Target, a phosphoesterase from Desulfovibrionaceae: MRLAVISDTHLRAATPWFEAVYEKYLAPADMVLHCGDHTGHSLWASLLRHQDFASVAGNSDAWDLAMELPPLLERTVCGLRLAVTHGWGPRPGLSERIATALAGRFDVIFFGHSHTIEDTRCGQTRLINPGALEPGGSLALVDCDDGTGIRDVAFVRV

Starting design, a 67-residue minibinder: MSIYDRIYFKIFKINGQGFDPERIELLMEYQKARKKGDLKKQKEIVEKLKELAKKNGYSEEVEKILQ

This is the structural model for those sequences.
């Protein structure tokens, strides 16, 4: 099973550049997770064409979109308890702040906000930031299997 | 859109230093109340969110919302 994890697209609508990224990396994935700051409703709506897309509200999302999205998404995937949240506060200590607030409830937490690739552990929880999905930015491809959990995490420069 | 939606949105956008699991639960409860059109519950949750933001050191930001 492959998850495509993206964040901080900061686009009102899909651009030709975003469409190319979608066709290459998002369309082939089994699941697409957006960690917030889309920011336009039209950008978000373009991702609904994916067979399994979900996202959370970020602090810069347009009003009409933010009111339709949860601040926290929870999933069980390949036996893992996953969470998605955008993140908050200053960039130093961001992953530890998120891990502390969620108090070990999850095996993996995907987050954004800092626009910085991060793959770290706090206790038994793995925290992954895919970076910002913008020209010259990044996304994460997460491969997982039943019984094994996460097999691989690849950060892709776009 | 209710008047509580505007207050809720401004509180949601406060880029806070602290994050309380109670805040996540209140944000999710608000969205449920909004979908149901439950104005009494929306008001109740917004007042709890204001107090939680003040408790976490955002009193000035909350006061700006009331202006």

The site on the target includes helix residues W63, A66, M67, R97, A101 and L102, strand residues L72 and T85, and loop residues A57 to D61, L69 to P71, W88 to P90 and H113. All structures and outcomes here come from computational prediction, not measurement, and real binding may differ.

Each variant makes one swap in the baseline, the best design so far. The first baseline is the starting design, which has no reliable placement on the target.

## Variant 1: M28->F

Q: Binder M28 lies in helix 2, with no contacts yet defined. What does a rigid aromatic ring do here?

A: Predicted binding is weaker, and M28 stays. Neither design settles on the target, so contacts cannot explain the drop.

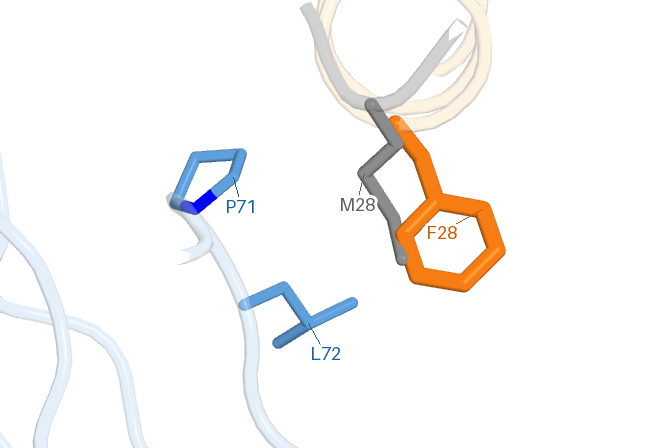
Binder swap M28->F, with the old side chain in gray, the new one in orange and target P71 and L72 in blue. The close-ups each come from a single predicted structure, whose polar contacts are dashed; the text counts only contacts that most of the models share.

## Variant 2: F12->D

Q: Binder F12, in helix 1, also has no defined partners. What happens when it becomes a small acid?

A: The variant is predicted to bind worse and is dropped. Its placement remains uncertain, though losing a large nonpolar surface is a plausible cost.

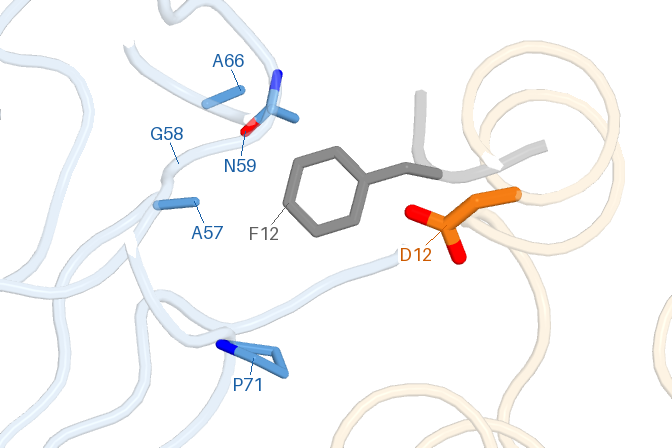
F12->D beside target A57, G58, N59, A66 and P71.

## Variant 3: M1->L

Q: M1 sits in the loop that begins the still unplaced binder. Does branched leucine make a difference?

A: Predicted binding is about the same, so M1 remains. Trading one nonpolar side chain for another leaves the pose unresolved.

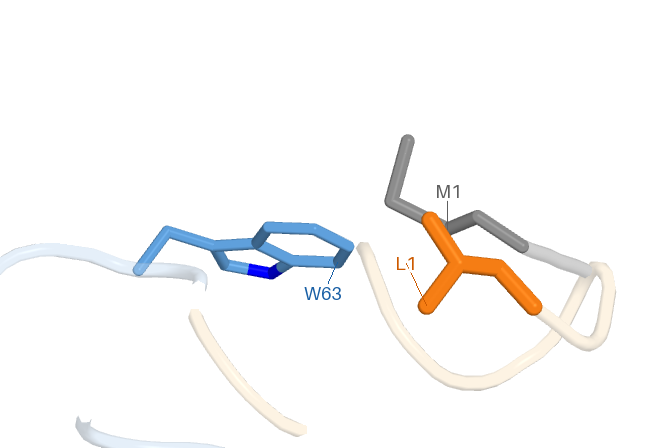
M1->L near target W63.

## Variant 4: F9->I

Q: Binder F9, in helix 1, has no assignable contacts. How does a smaller, branched side chain fare?

A: Predicted binding is stronger, and this variant becomes the baseline. The binder now takes a definite position, with I9 against target W63, A66 and M67. Isoleucine probably fits this nonpolar helical patch more easily than a broad ring does.

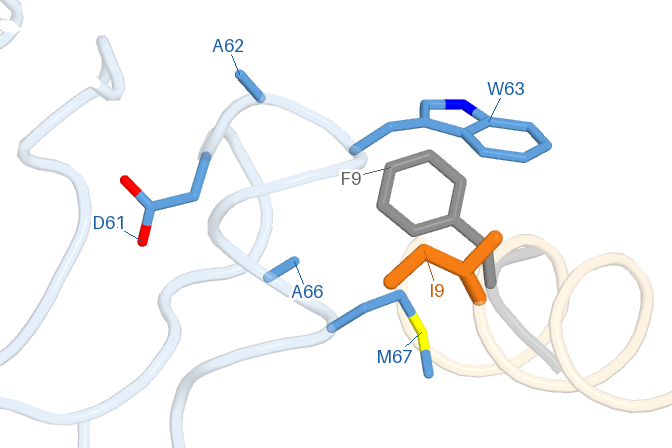
F9->I with target D61, A62, W63, A66 and M67.

## Variant 5: E25->K

Q: In helix 2, binder E25 forms a salt bridge with target R105. What follows from reversing its charge?

A: The design is predicted to bind worse, so E25 is kept. The pose becomes uncertain, perhaps because lysine repels the arginine that glutamate attracts.

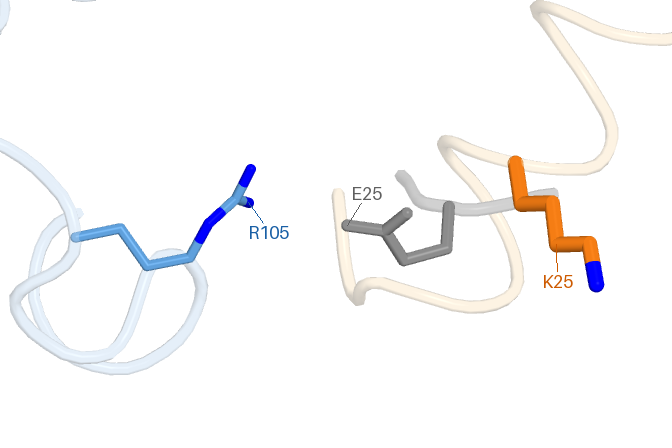
E25->K next to target R105.

## Variant 6: G16->P

Q: Binder loop residue G16 just grazes target G89. What if proline stiffens the loop?

A: There is no clear change in predicted binding, and the baseline keeps G16. P16 makes a backbone-to-backbone hydrogen bond with target G89, binder N15 also bonds to the G89 backbone, and binder Q17 meets target P90. Meanwhile, binder I24 loses touch with target P71. The gains may be offset by that loss or by loop strain.

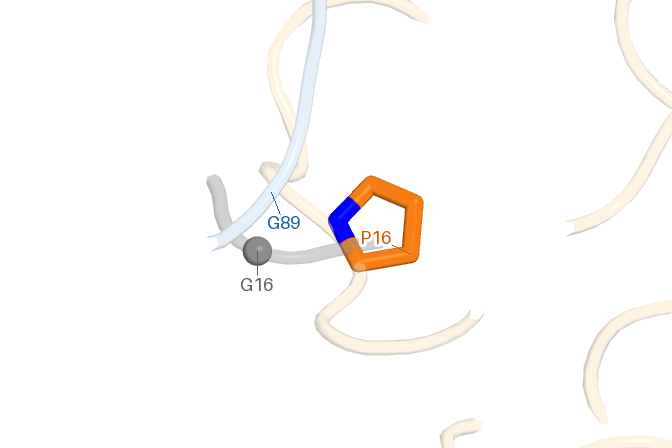
G16->P alongside target G89.

## Variant 7: F19->L

Q: In the same binder loop, F19 rests against target W88 and R97. What does leucine do in its place?

A: Predicted binding weakens, so F19 stays. The variant cannot be placed reliably. A flat ring may suit the faces of tryptophan and arginine better, or may help shape the loop.

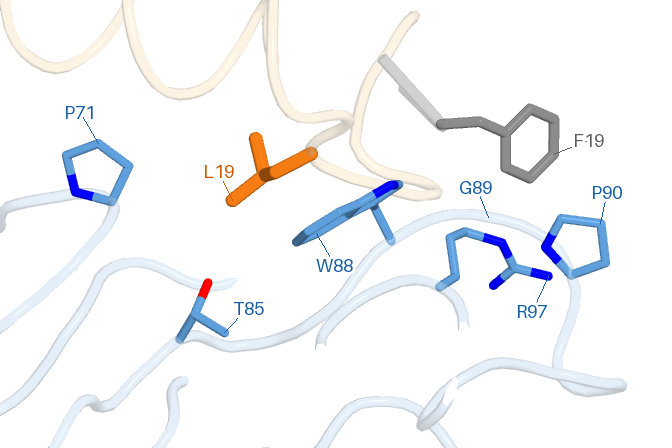
F19->L, overlaid on the baseline pose, with target P71, T85, W88, G89, P90 and R97.

## Variant 8: R34->W

Q: Binder R34, in helix 2, lies against target M67 and hydrogen-bonds to its backbone. How does tryptophan compare?

A: It is predicted to bind far worse and is set aside. No dependable pose remains. The bulky, rigid ring probably cannot follow the path of arginine's long, flexible chain.

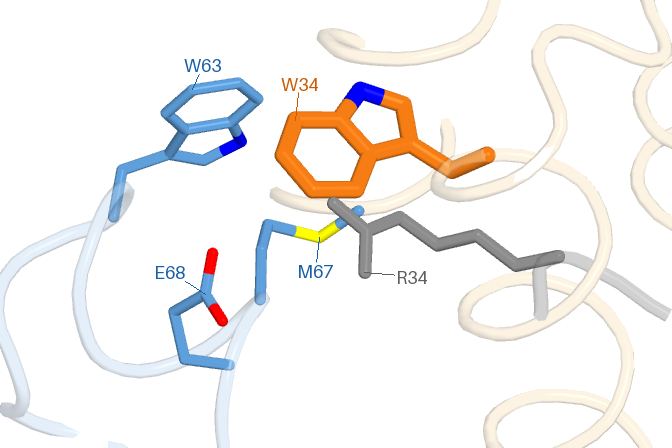
R34->W with target W63, M67 and E68.

## Variant 9: R34->Y

Q: Tyrosine offers a smaller ring and a hydroxyl. What happens when it replaces binder R34 at that contact with target M67?

A: Predicted binding is again far weaker, and R34 remains. The placement is lost here too, suggesting that a hydrogen bond donor on a ring cannot replace arginine's reach or charge.

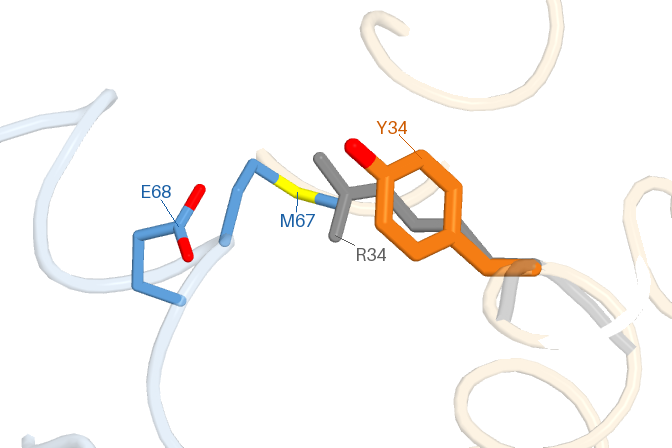
R34->Y, superimposed on the baseline pose, near target M67 and E68.

## Variant 10: P21->A

Q: Binder P21, early in helix 2, touches target A101. What comes of exchanging its ring for a methyl group?

A: The variant is predicted to bind far better and becomes the baseline, carrying both I9 and A21. A21 still touches target A101, and the contact changes occur elsewhere. The backbone of binder F12 gains a hydrogen bond to target W88, binder N15 bonds to the target G89 backbone, and binder Q17 meets target P90. Binder I24 leaves target P71, E25 loses its salt bridge to target R105, and R34 loses its hydrogen bond to target M67.

Removing proline's constraint may let the binder settle differently. The N15 and Q17 gains also appear with G16->P, so they are unlikely to explain the improvement alone.

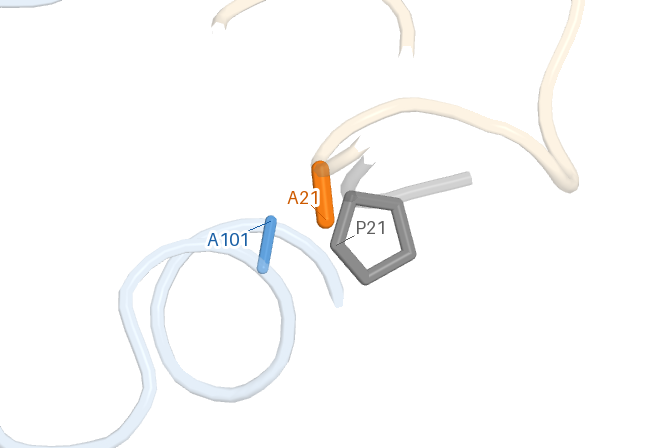
P21->A facing target A101.

## Variant 11: I24->E

Q: Binder I24, in helix 2, nestles against target L72 and W88. What is the effect of glutamate here?

A: Predicted binding is much weaker, so I24 is retained. The binder loses its defined position, probably because burying a charge among nonpolar groups costs it favorable contact with water.

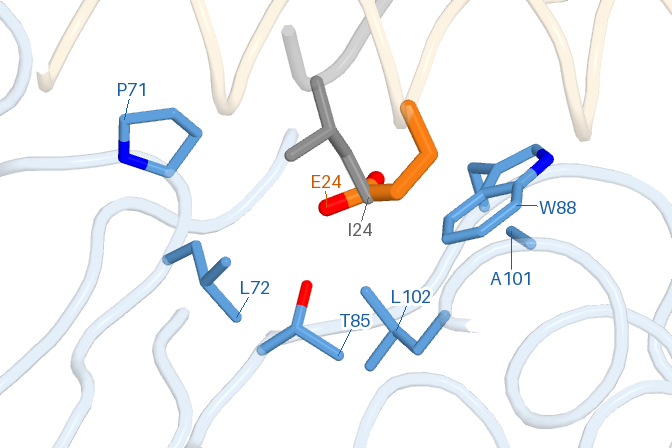
I24->E amid target P71, L72, T85, W88, A101 and L102.

## Variant 12: Y8->L

Q: Binder Y8 leans on target M67 from helix 1. How does leucine fare there?

A: This design is predicted to bind much worse, and Y8 stays. No clear pose emerges. Methionine often packs well against aromatic rings, and the shorter leucine may fail to cover it.

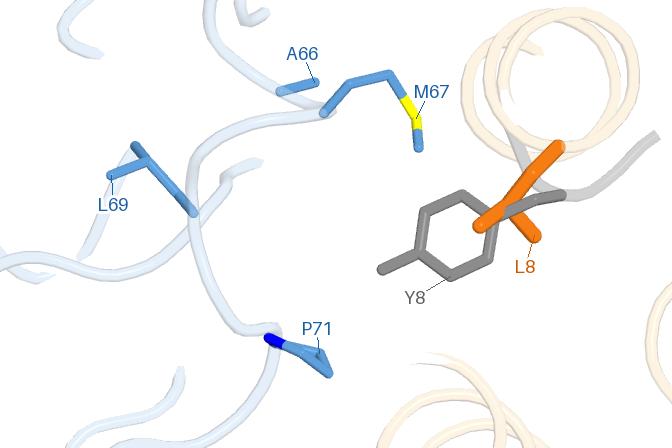
Y8->L beside target A66, M67, L69 and P71.

## Variant 13: R23->E

Q: In helix 2, binder R23 lies against target W88. What does a negative charge do here?

A: The swap makes predicted binding far weaker and is discarded. The pose is no longer dependable. Arginine can interact favorably with tryptophan's electron-rich ring, and a shorter, acidic side chain is probably a poor substitute.

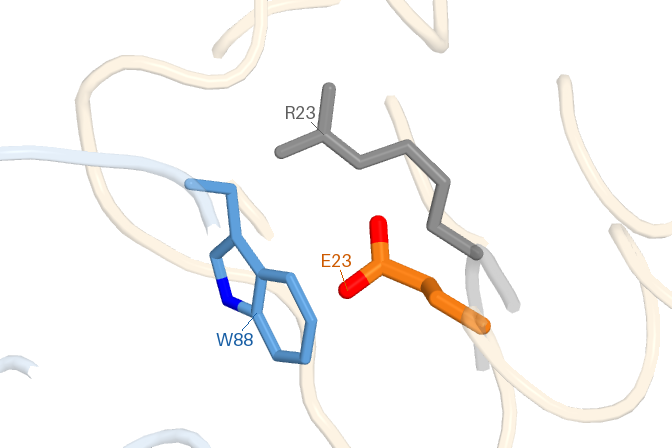
R23->E next to target W88.

## Variant 14: A21->S

Q: Binder A21 contacts target A101 from helix 2. What does adding a hydroxyl change?

A: Predicted binding is weaker, so A21 is kept. S21 preserves the contact and adds a hydrogen bond to the A101 backbone, so the contacts alone do not explain the result. The bond may not repay the cost of stripping water from the hydroxyl.

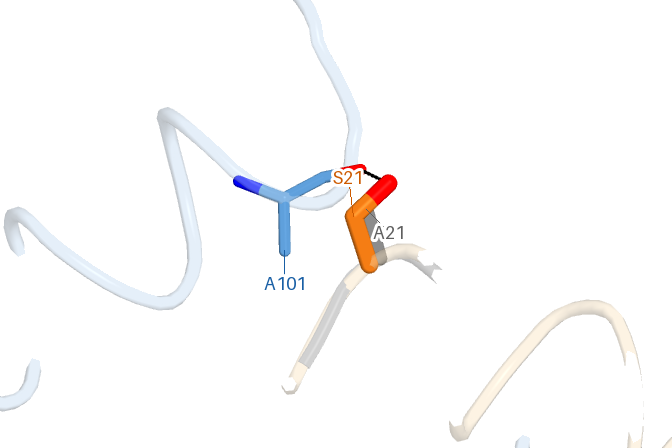
A21->S with target A101.

## Variant 15: R34->Q

Q: Binder R34 now touches target M67 without a hydrogen bond. How does flexible, neutral glutamine compare?

A: The variant is predicted to bind far worse, leaving R34 in place. Q34 still touches M67, but contacts shift around target W88: binder D20 gains a hydrogen bond to it, F12 loses both its packing and its backbone bond, and R23 loses contact. Together with the two aromatic swaps, this suggests that arginine's length or charge helps position the whole binder.

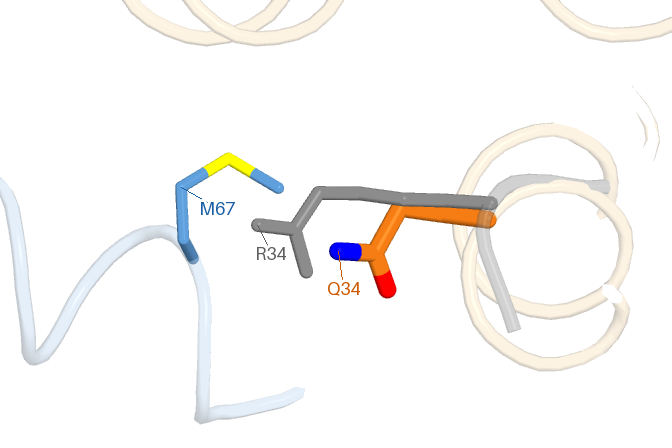
R34->Q near target M67.

## Variant 16: D5->I

Q: Binder D5, in helix 1, also touches target M67. What happens when this acid becomes nonpolar?

A: Predicted binding is far weaker, and D5 stays. Although isoleucine looks like a natural partner for methionine, the variant has no reliable placement, and the cause is unclear. Aspartate may help stabilize the start of the helix.

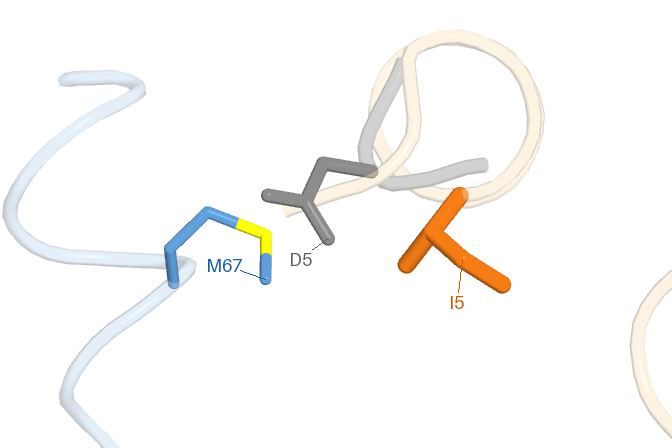
D5->I, laid over the baseline pose, beside target M67.

## What the target wants

The best design overall is variant 10, which carries F9->I and P21->A and is predicted to bind far better than the start, in a well-defined pose: MSIYDRIYIKIFKINGQGFDAERIELLMEYQKARKKGDLKKQKEIVEKLKELAKKNGYSEEVEKILQ

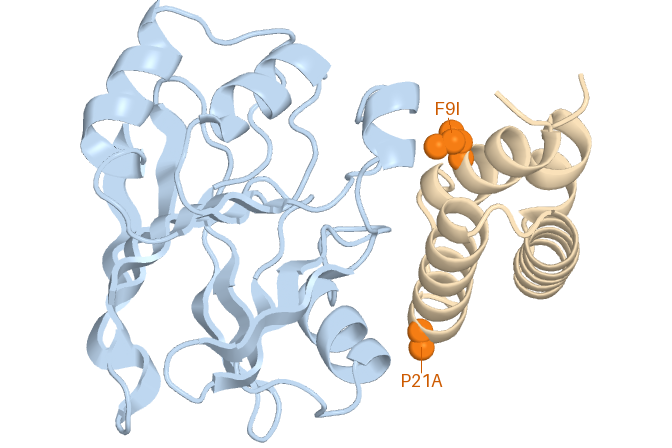
The whole final complex, with the target in pale blue, the binder in pale orange and the side chains that differ from the start as orange spheres.

Around target W63, A66 and M67, the predictions favor compact, nonpolar isoleucine at binder position 9, with aromatic Y8, acidic D5 and long, positive R34 also surrounding M67. Around target P71, L72 and W88, they favor nonpolar packing from binder F12, I24 and M28, joined by the untested L27, with positive R23 against W88. Facing target A101, alanine at binder position 21 is preferred to proline or serine.

Modelled hydrogen bonds complete the interface, though no swap tests these residues. Binder K13 reaches the target backbone at N59 and D61, and binder Q31 does so at M67 and L69. Binder N15 bonds to target G89 and H113, and binder Q17 to target R97.

The predictions argue against acids at binder positions 12, 23 and 24, leucine at 8, isoleucine at 5, and aromatic rings or glutamine at 34. On earlier baselines, they also disfavor leucine at 19, lysine at 25 and phenylalanine at 28. An extra hydrogen bond does not guarantee stronger predicted binding, and both favored swaps put a smaller nonpolar side chain against a nonpolar part of the target.